The target was an acyltransferase from Cyanophyceae.

Target sequence: METKEKIEFAGLPLAVYREIAAHLRQVEGVEVSLIPQTSQEFDYNQSQVGGLWIEYTSSSNLQSRQRVRQILTYYQSQLKDKV

Starting nanobody, numbered sequentially rather than by an antibody scheme: EVQLLESGGGEVQPGGSLRLSCAASGFTFSRYYMSWYRQAPGKQREWVSTISNSGSTNYAESVKGRFTISRDNAKNTLYLQMSSLRAEDTAVYYCAAGGGFKLYTSSGVSLLWPYWGQGTLVTVKP

The predicted pose of the binder on its target:
């Protein structure tokens, strides 16, 4: 079972990544870190976050992983289409 | 409770046509990416087609020009119109919902599809 995963959505704003992270941290056995972008220069069209690291601790179980997937799917449904 | 229920599978001769349906419930259908996957006996599941929540479509090279994905958001239903069917199209066809997020693991990169149907069998035989 994978214990650490990176999650990414192209062009997602920092504020949205922070909101996702806060919800994911409520899941038992789940720790979340934001992945900073290497560029810190002013740019209206680029995300300042490269994704999220999701880590499953020993207190996580299959339901924890399913809940993480459900939360991410909810946020995908709220976002503009990027196929 | 999320449910995806495929139907429309069956036996058909080469060159024939079938339309698959996937009835969805338990989520706001119009906001989700939807896809079809297929799995032939003894093979890995392979991607067939994706339709985004805005209706943009994409197809595997092996089915371009023969298969058409569509969705009816008023009926919460995903469709796959298959034509010019060949023996290599024989497989169990699965409907999936999710998409959008990329998942990076030690084994590679994939799209996130948390919800899957039970599958419907398509057999192409002379």
């Amino acid at each position: 079972m994978e214990t650490k995963e990176k999650i990414e959505f192209a062009g997602l704003p920092l504020a949205v990544y922070r909101e996702i992270a806060a919800h994911l941290r409520q899941v038992e056995g789940v720790e979340v870190s934001l992945i900073p972008q290497t560029s810190q220069e002013f740019d209206y069209n680029q995300s300042q976050v490269g994704g999220l690291w999701i880590e499953y601790t020993s207190s996580s179980n299959l339901q924890s992983r399913q809940r993480v997937r459900q939360i991410l799917t909810y946020y995908q449904s709220q976002l503009k289409d990027k196929v | 409770e999320v449910q995806l229920l495929e139907s429309g599978g069956g036996e058909v001769q080469p060159g024939g046509s079938l339309r698959l349906s996937c009835a969805a419930s338990g989520f706001t259908f119009s906001r989700y990416y939807m896809s079809w996957y297929r799995q032939a006996p003894g093979k890995q599941r392979e991607w067939v087609s994706t339709i985004s929540n805005s209706g943009s479509t994409n197809y595997a090279e092996s089915v371009k020009g023969r298969f058409t994905i569509s969705r009816d958001n008023a009926k919460n239903t995903l469709y796959l119109q298959m034509s010019s069917l060949r023996a290599e199209d024989t497989a169990v066809y699965y409907c999936a919902a999710g998409g959008g997020f990329k998942l990076y693991t030690s084994s590679g990169v994939s799209l996130l599809w948390p919800y899957w149907g039970q599958g419907t069998l398509v057999t192409v035989k002379p």

All structures and binding outcomes described here were computed, and none was measured.

The first variant, L103M in the binder's CDR3, had weaker predicted binding than the starting design. Neither sequence could be placed reliably on the target, so no contacts explained the difference. The starting design remained the template for further substitutions.

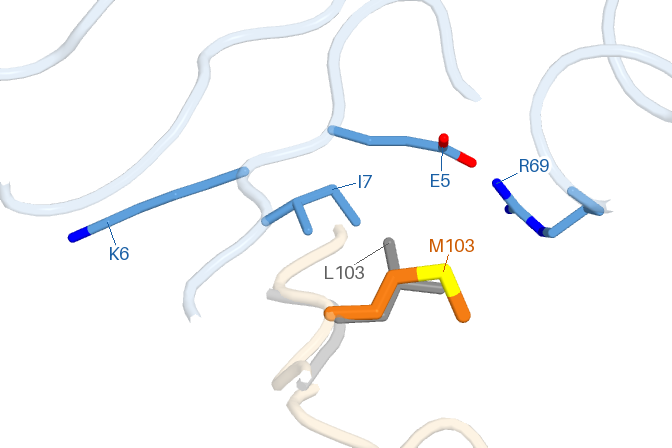
Binder substitution L103M, with the old side chain in gray, the new one in orange and target residues E5, K6, I7 and R69 in blue. The close-ups each come from a single predicted structure, whose polar contacts are dashed; a bond that most other predictions lack is treated as absent in the text.

With L103I at the same position, predicted affinity rose. The binder now adopted a defined pose, with I103 resting against E5 and I7 on a target strand and R69 on a target helix. Isoleucine branches at the β-carbon and favors an extended backbone, which may have suited a site beside a strand better than leucine or methionine did. This variant became the template.

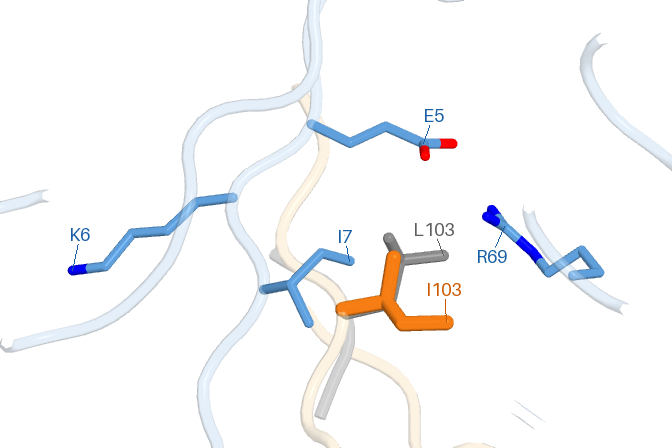
L103I beside target residues E5, K6, I7 and R69.

Pairing G26P with Y32Q in CDR1 weakened predicted binding. Position 26 made no persistent contact with the target as either glycine or proline. Y32 had lain against target K80, whereas Q32 only grazed target Q76. Losing an aromatic ring along the lysine's aliphatic chain was a plausible cost, although an effect of proline on the loop could not be excluded.

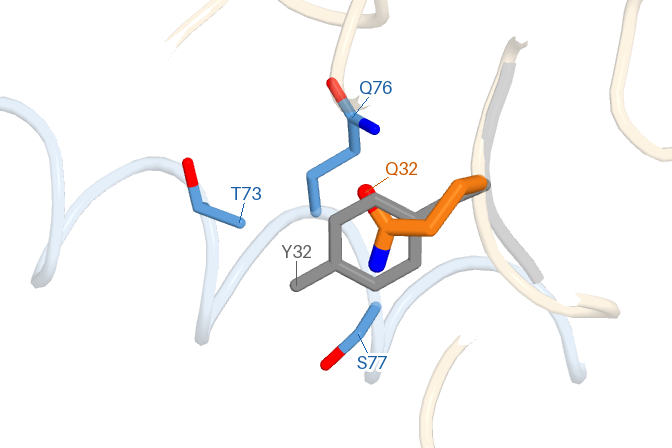
Y32Q near target residues T73, Q76 and S77, with the old binder superimposed on the new pose.

Predicted affinity also fell with G26Y and Y32V, and the binder lost its defined pose. Valine may have been too short to replace the tyrosine against target K80, but both CDR1 variants also removed G26, so the two positions could not be judged separately.

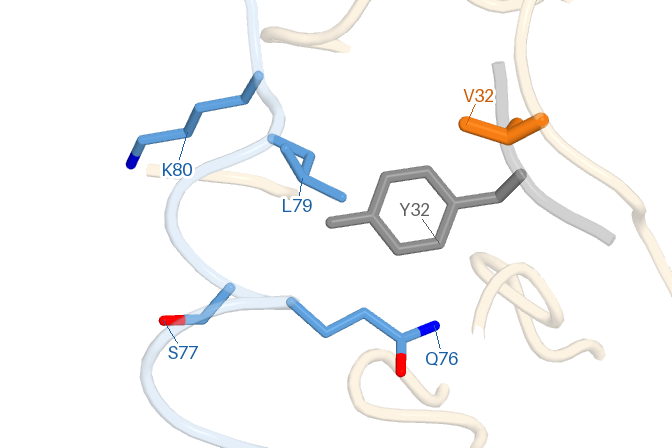
Y32V with target residues Q76, S77, L79 and K80.

R31L in CDR1, combined with G99H in CDR3, gave weaker predicted binding. In the template, R31 had leaned on target V83 and G99 had lightly brushed target Q76; the variant yielded no reliable complex. A histidine ring may have been hard to accommodate so near the target helix, though the loss of arginine could also have contributed.

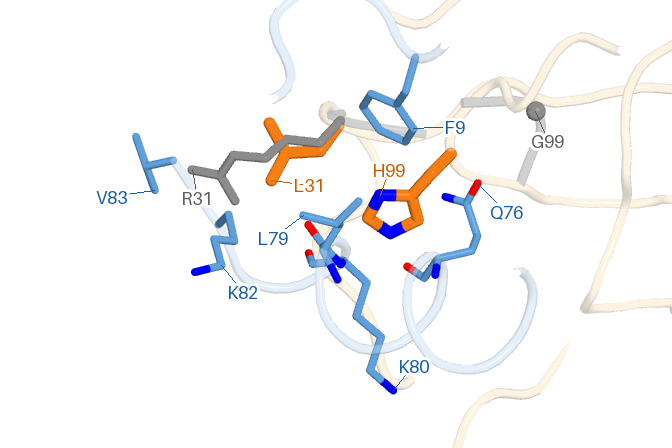
R31L and G99H overlaid on the template's pose, near target residues F9, Q76, K80 and V83.

The single CDR3 substitution F101D caused a large fall in predicted affinity. F101 had nestled among target I7, F9, I20, L72, Y75, Q76 and L79, with its backbone hydrogen-bonded to Q76. With aspartate, no dependable pose remained. A short, charged side chain would be expected to leave this largely hydrophobic pocket unfilled and to be costly to remove from water.

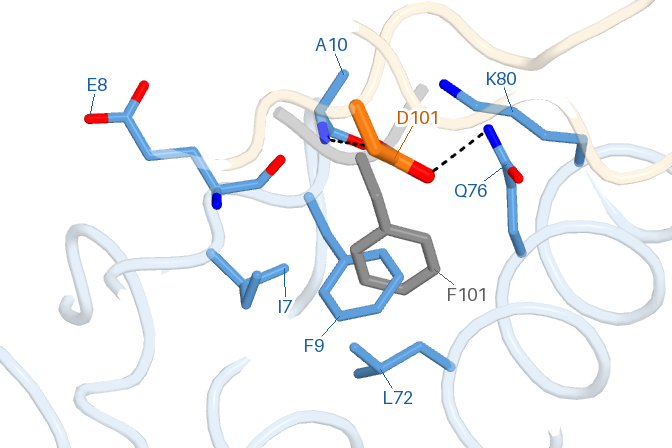
F101D among target residues including I7, F9, L72 and Q76.

Predicted binding was much weaker when Y32R in CDR1 accompanied L112F in CDR3. Y32 had contacted target K80 and L112 had contacted target L72, but the variant could not be positioned with confidence. Arginine may have been repelled by the lysine, or phenylalanine may have been too bulky against the helix; neither was tested alone.

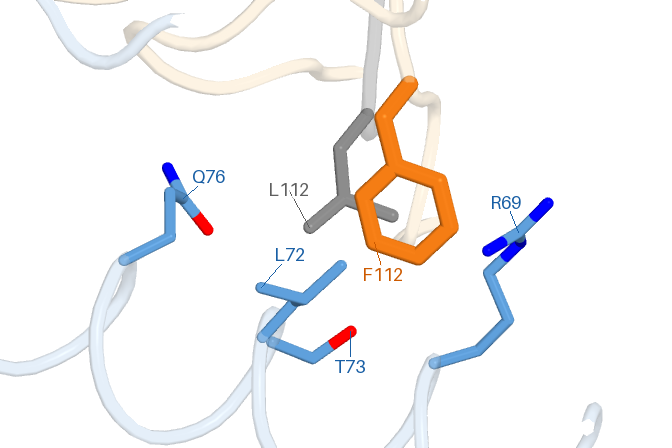
L112F beside target residues R69, L72, T73 and Q76.

With L112I and P114N together in CDR3, predicted affinity rose sharply. Where L112 had met only target L72, I112 also reached T73 and Q76, and its backbone formed a hydrogen bond to Q76. N114 kept the proline's packing against target T73 and Q76 while adding hydrogen bonds to the T73 backbone and to Q76. In CDR1, the R31 backbone gained a hydrogen bond to target K80, and Y32 gained one to target D81. Unlike proline, asparagine can donate hydrogen bonds, which probably suited this polar stretch of helix, although the gain could not be assigned to either substitution alone. Both were carried into the new template.

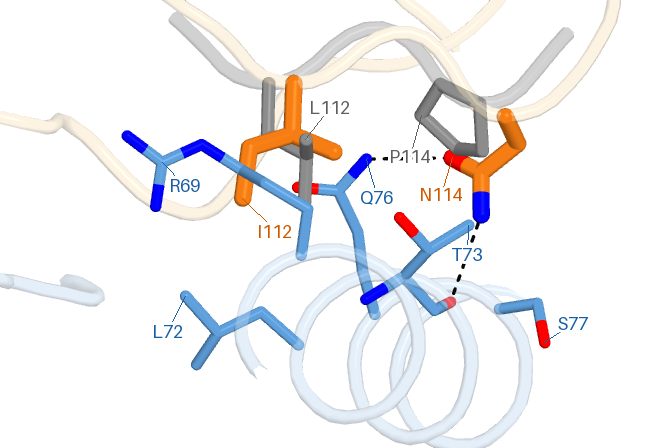
L112I and P114N with target residues R69, L72, T73, Q76 and S77.

G100L, also in CDR3, made predicted binding much weaker. The glycine had only skimmed target E8, F9, Q76 and K80. Leucine packed against F9 and Q76 and formed a backbone hydrogen bond to Q76, but the binder's neighboring G99 lost its own backbone bond to that residue. The loop may have needed glycine's small size or conformational freedom more than the added packing.

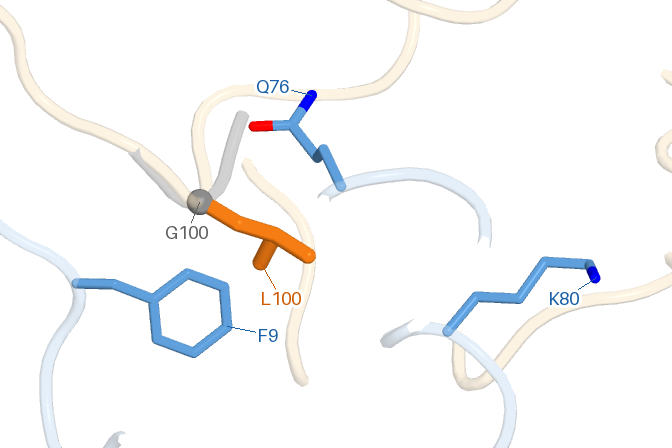
G100L near target residues F9, Q76 and K80.

Y104F in CDR3 left predicted affinity essentially unchanged. Both aromatic residues lay across target K6 and E8 and shared a main-chain hydrogen bond with K6. Removing the hydroxyl cost the hydrogen bond to E8, while binder Y32 gained packing against target D81. The ring and the backbone pairing therefore seemed to matter more than the hydroxyl. The template kept Y104.

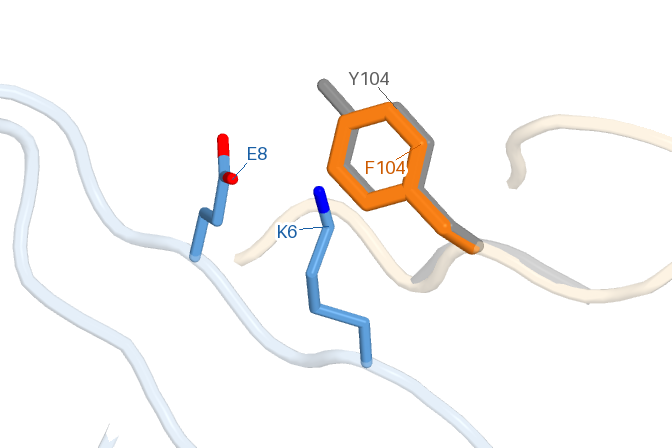
Y104F alongside target residues K6 and E8.

Predicted affinity fell steeply with F101Q. The template's phenylalanine had occupied the pocket lined by target I7, F9, I20, L72, Y75 and Q76, and the glutamine variant had no well-defined pose. Since glutamine is neutral, charge alone was unlikely to explain the earlier aspartate result; both substitutions removed a large nonpolar ring.

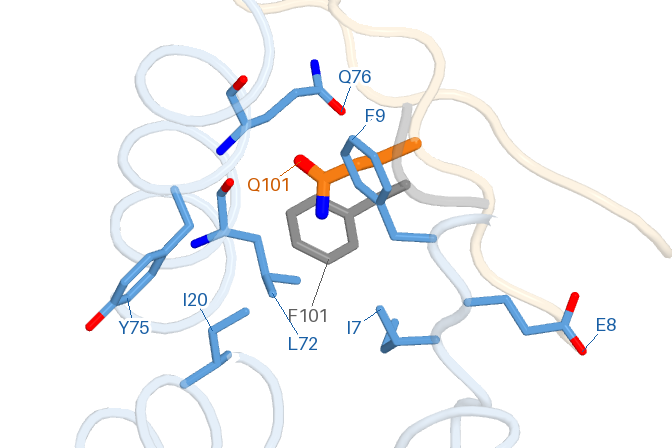
F101Q superimposed on the template's pose, among target residues including I7, F9, I20, L72 and Y75.

A variant carrying F101L and Y104F likewise showed much weaker predicted binding. Neither the pocket contacts of position 101 nor the strand contacts of position 104 could be modelled reliably. Because Y104F alone had made little difference to the same template, F101L was the likely cause. Hydrophobicity was apparently insufficient without the size and flat shape of phenylalanine.

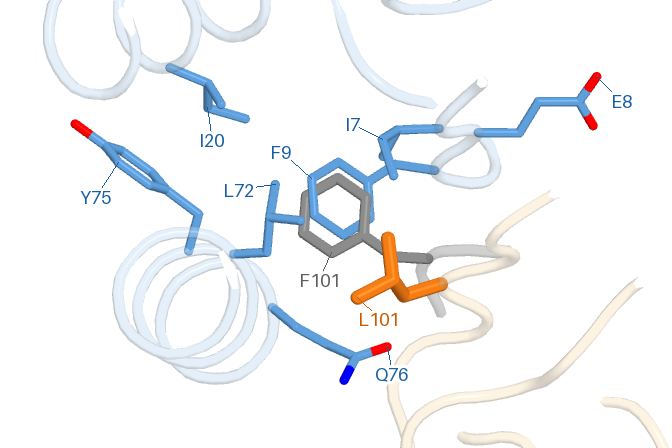
F101L with target residues including I7, F9, I20, L72 and Y75.

I112K lowered predicted affinity greatly. Isoleucine had sat against target L72, T73 and Q76, with a backbone hydrogen bond to Q76, whereas the lysine variant found no convincing placement. A long, charged side chain was probably a poor partner for the nonpolar surface around L72.

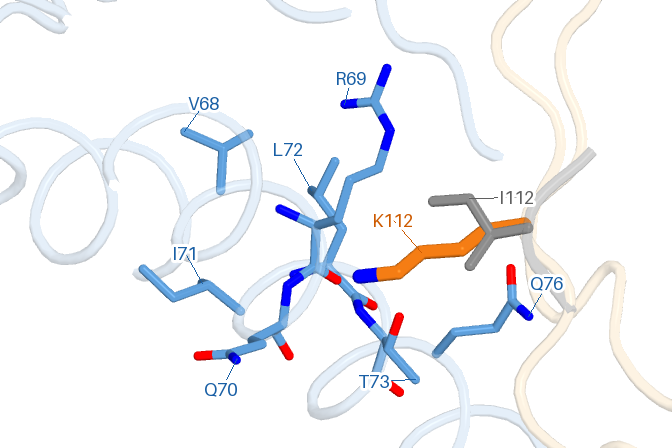
I112K overlaid on the template's pose, near target residues including R69, L72, T73 and Q76.

In CDR2, N53D strengthened predicted binding. Neither asparagine nor aspartate touched the target consistently, so the contacts did not explain the benefit of the added negative charge. D53 was retained in the template.

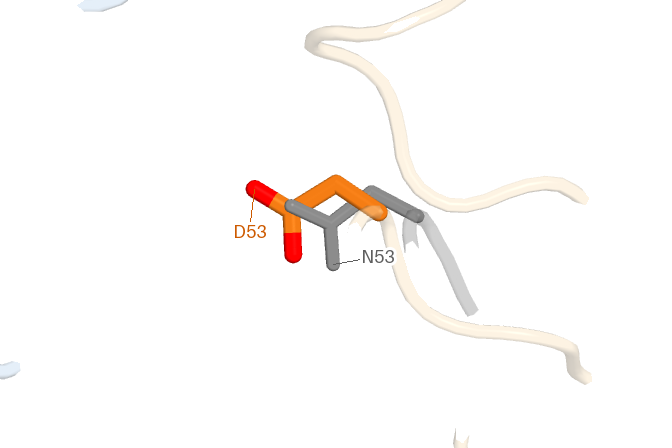
N53D, with no target residue close enough to be drawn.

Predicted affinity rose again when R31N in CDR1 was combined with I112L in CDR3. N31 lost the arginine's contact with target V83 but preserved its hydrogen bonding with target K80. The restored L112 retained the isoleucine's contacts with target L72, T73 and Q76, including the backbone hydrogen bond, which showed that these did not require isoleucine. Elsewhere, the backbone of binder T28 gained a hydrogen bond to target D81, and binder F101 reached target L12. A small adjustment of the whole interface may have been responsible, but the individual contributions were unresolved. This variant became the template.

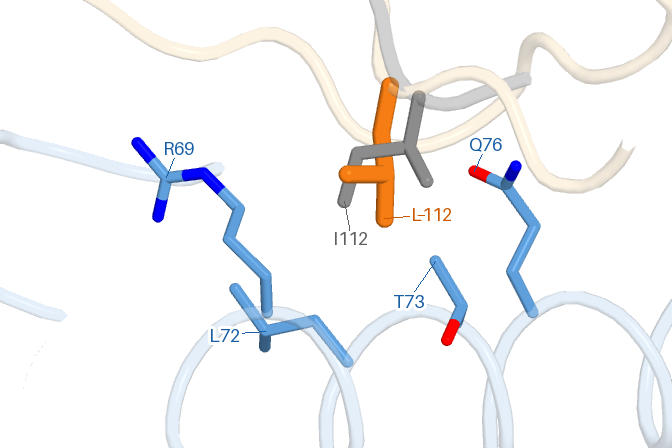
I112L beside target residues R69, L72, T73 and Q76.

The CDR3 substitution I103Q produced far weaker predicted binding. Isoleucine had packed against target E5 and I7; glutamine kept the I7 contact and hydrogen-bonded to E5 instead. Binder N114 gained packing against target T73, but F101 lost contact with target L72. The new polar bond apparently did not compensate for the loss of a β-branched hydrophobic residue, consistent with isoleucine's earlier advantage over leucine and methionine.

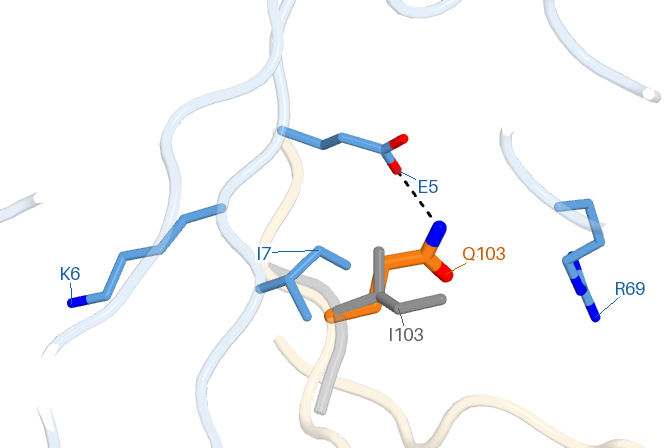
I103Q with target residues E5, K6, I7 and R69.

With G99Q in CDR3, predicted affinity dropped sharply. The glycine backbone had hydrogen-bonded to target Q76 and K80. Glutamine pressed against both but kept the bond only to Q76, to which the binder's G100 backbone now also bonded. Meanwhile, binder F101 gained contact with target L79 and lost I7, L12 and I20. A side chain at position 99 thus appeared to draw the phenylalanine partly out of its pocket.

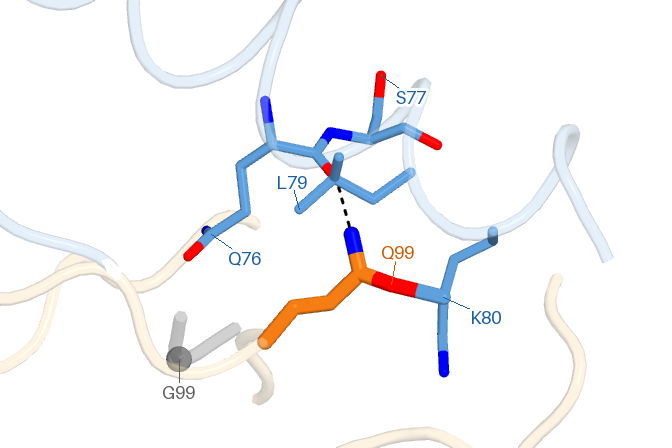
G99Q near target residues Q76, S77, L79 and K80.

The best design overall was the template obtained with R31N and I112L. It differed from the start by R31N, N53D, L103I and P114N, position 112 having returned to leucine. Its predicted binding was far stronger than that of the starting nanobody, and its interface was modelled with confidence.

Final sequence: EVQLLESGGGEVQPGGSLRLSCAASGFTFSNYYMSWYRQAPGKQREWVSTISDSGSTNYAESVKGRFTISRDNAKNTLYLQMSSLRAEDTAVYYCAAGGGFKIYTSSGVSLLWNYWGQGTLVTVKP

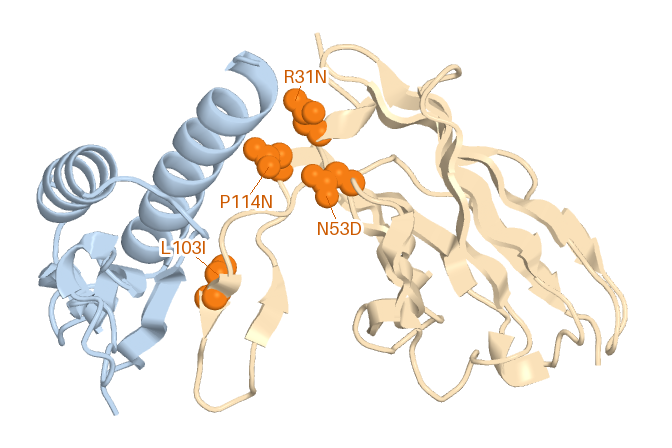
The whole final complex, with the target in pale blue, the binder in pale orange and side chains that differ from the start as orange spheres.

Taken together, the predictions favored a binder whose CDR3 bridged the target's strand and helix. Its anchor was F101, set among target I7, F9, L12, I20, L72 and Q76. Binder K102 and Y104 paired through their backbones with target E8 and K6, and between them position 103 did best with the hydrophobic, β-branched isoleucine. Either tyrosine or phenylalanine served at 104. Along the helix, the predictions favored leucine or isoleucine at 112 against target L72, together with a hydrogen-bonding asparagine at 114 facing T73 and Q76. In CDR1, T28, N31 and Y32 supplied hydrogen bonds to target K80 and D81, with the tyrosine ring adding packing. Aspartate was preferred at binder position 53, for reasons the contacts did not reveal.

The predictions disfavored smaller or polar replacements for F101, glutamine or methionine at 103, lysine at 112, and bulky residues in place of G99 or G100, even where these added local contacts. Replacing G26 or Y32, or placing phenylalanine at 112, was also associated with weaker predicted binding, although that evidence came only from paired substitutions.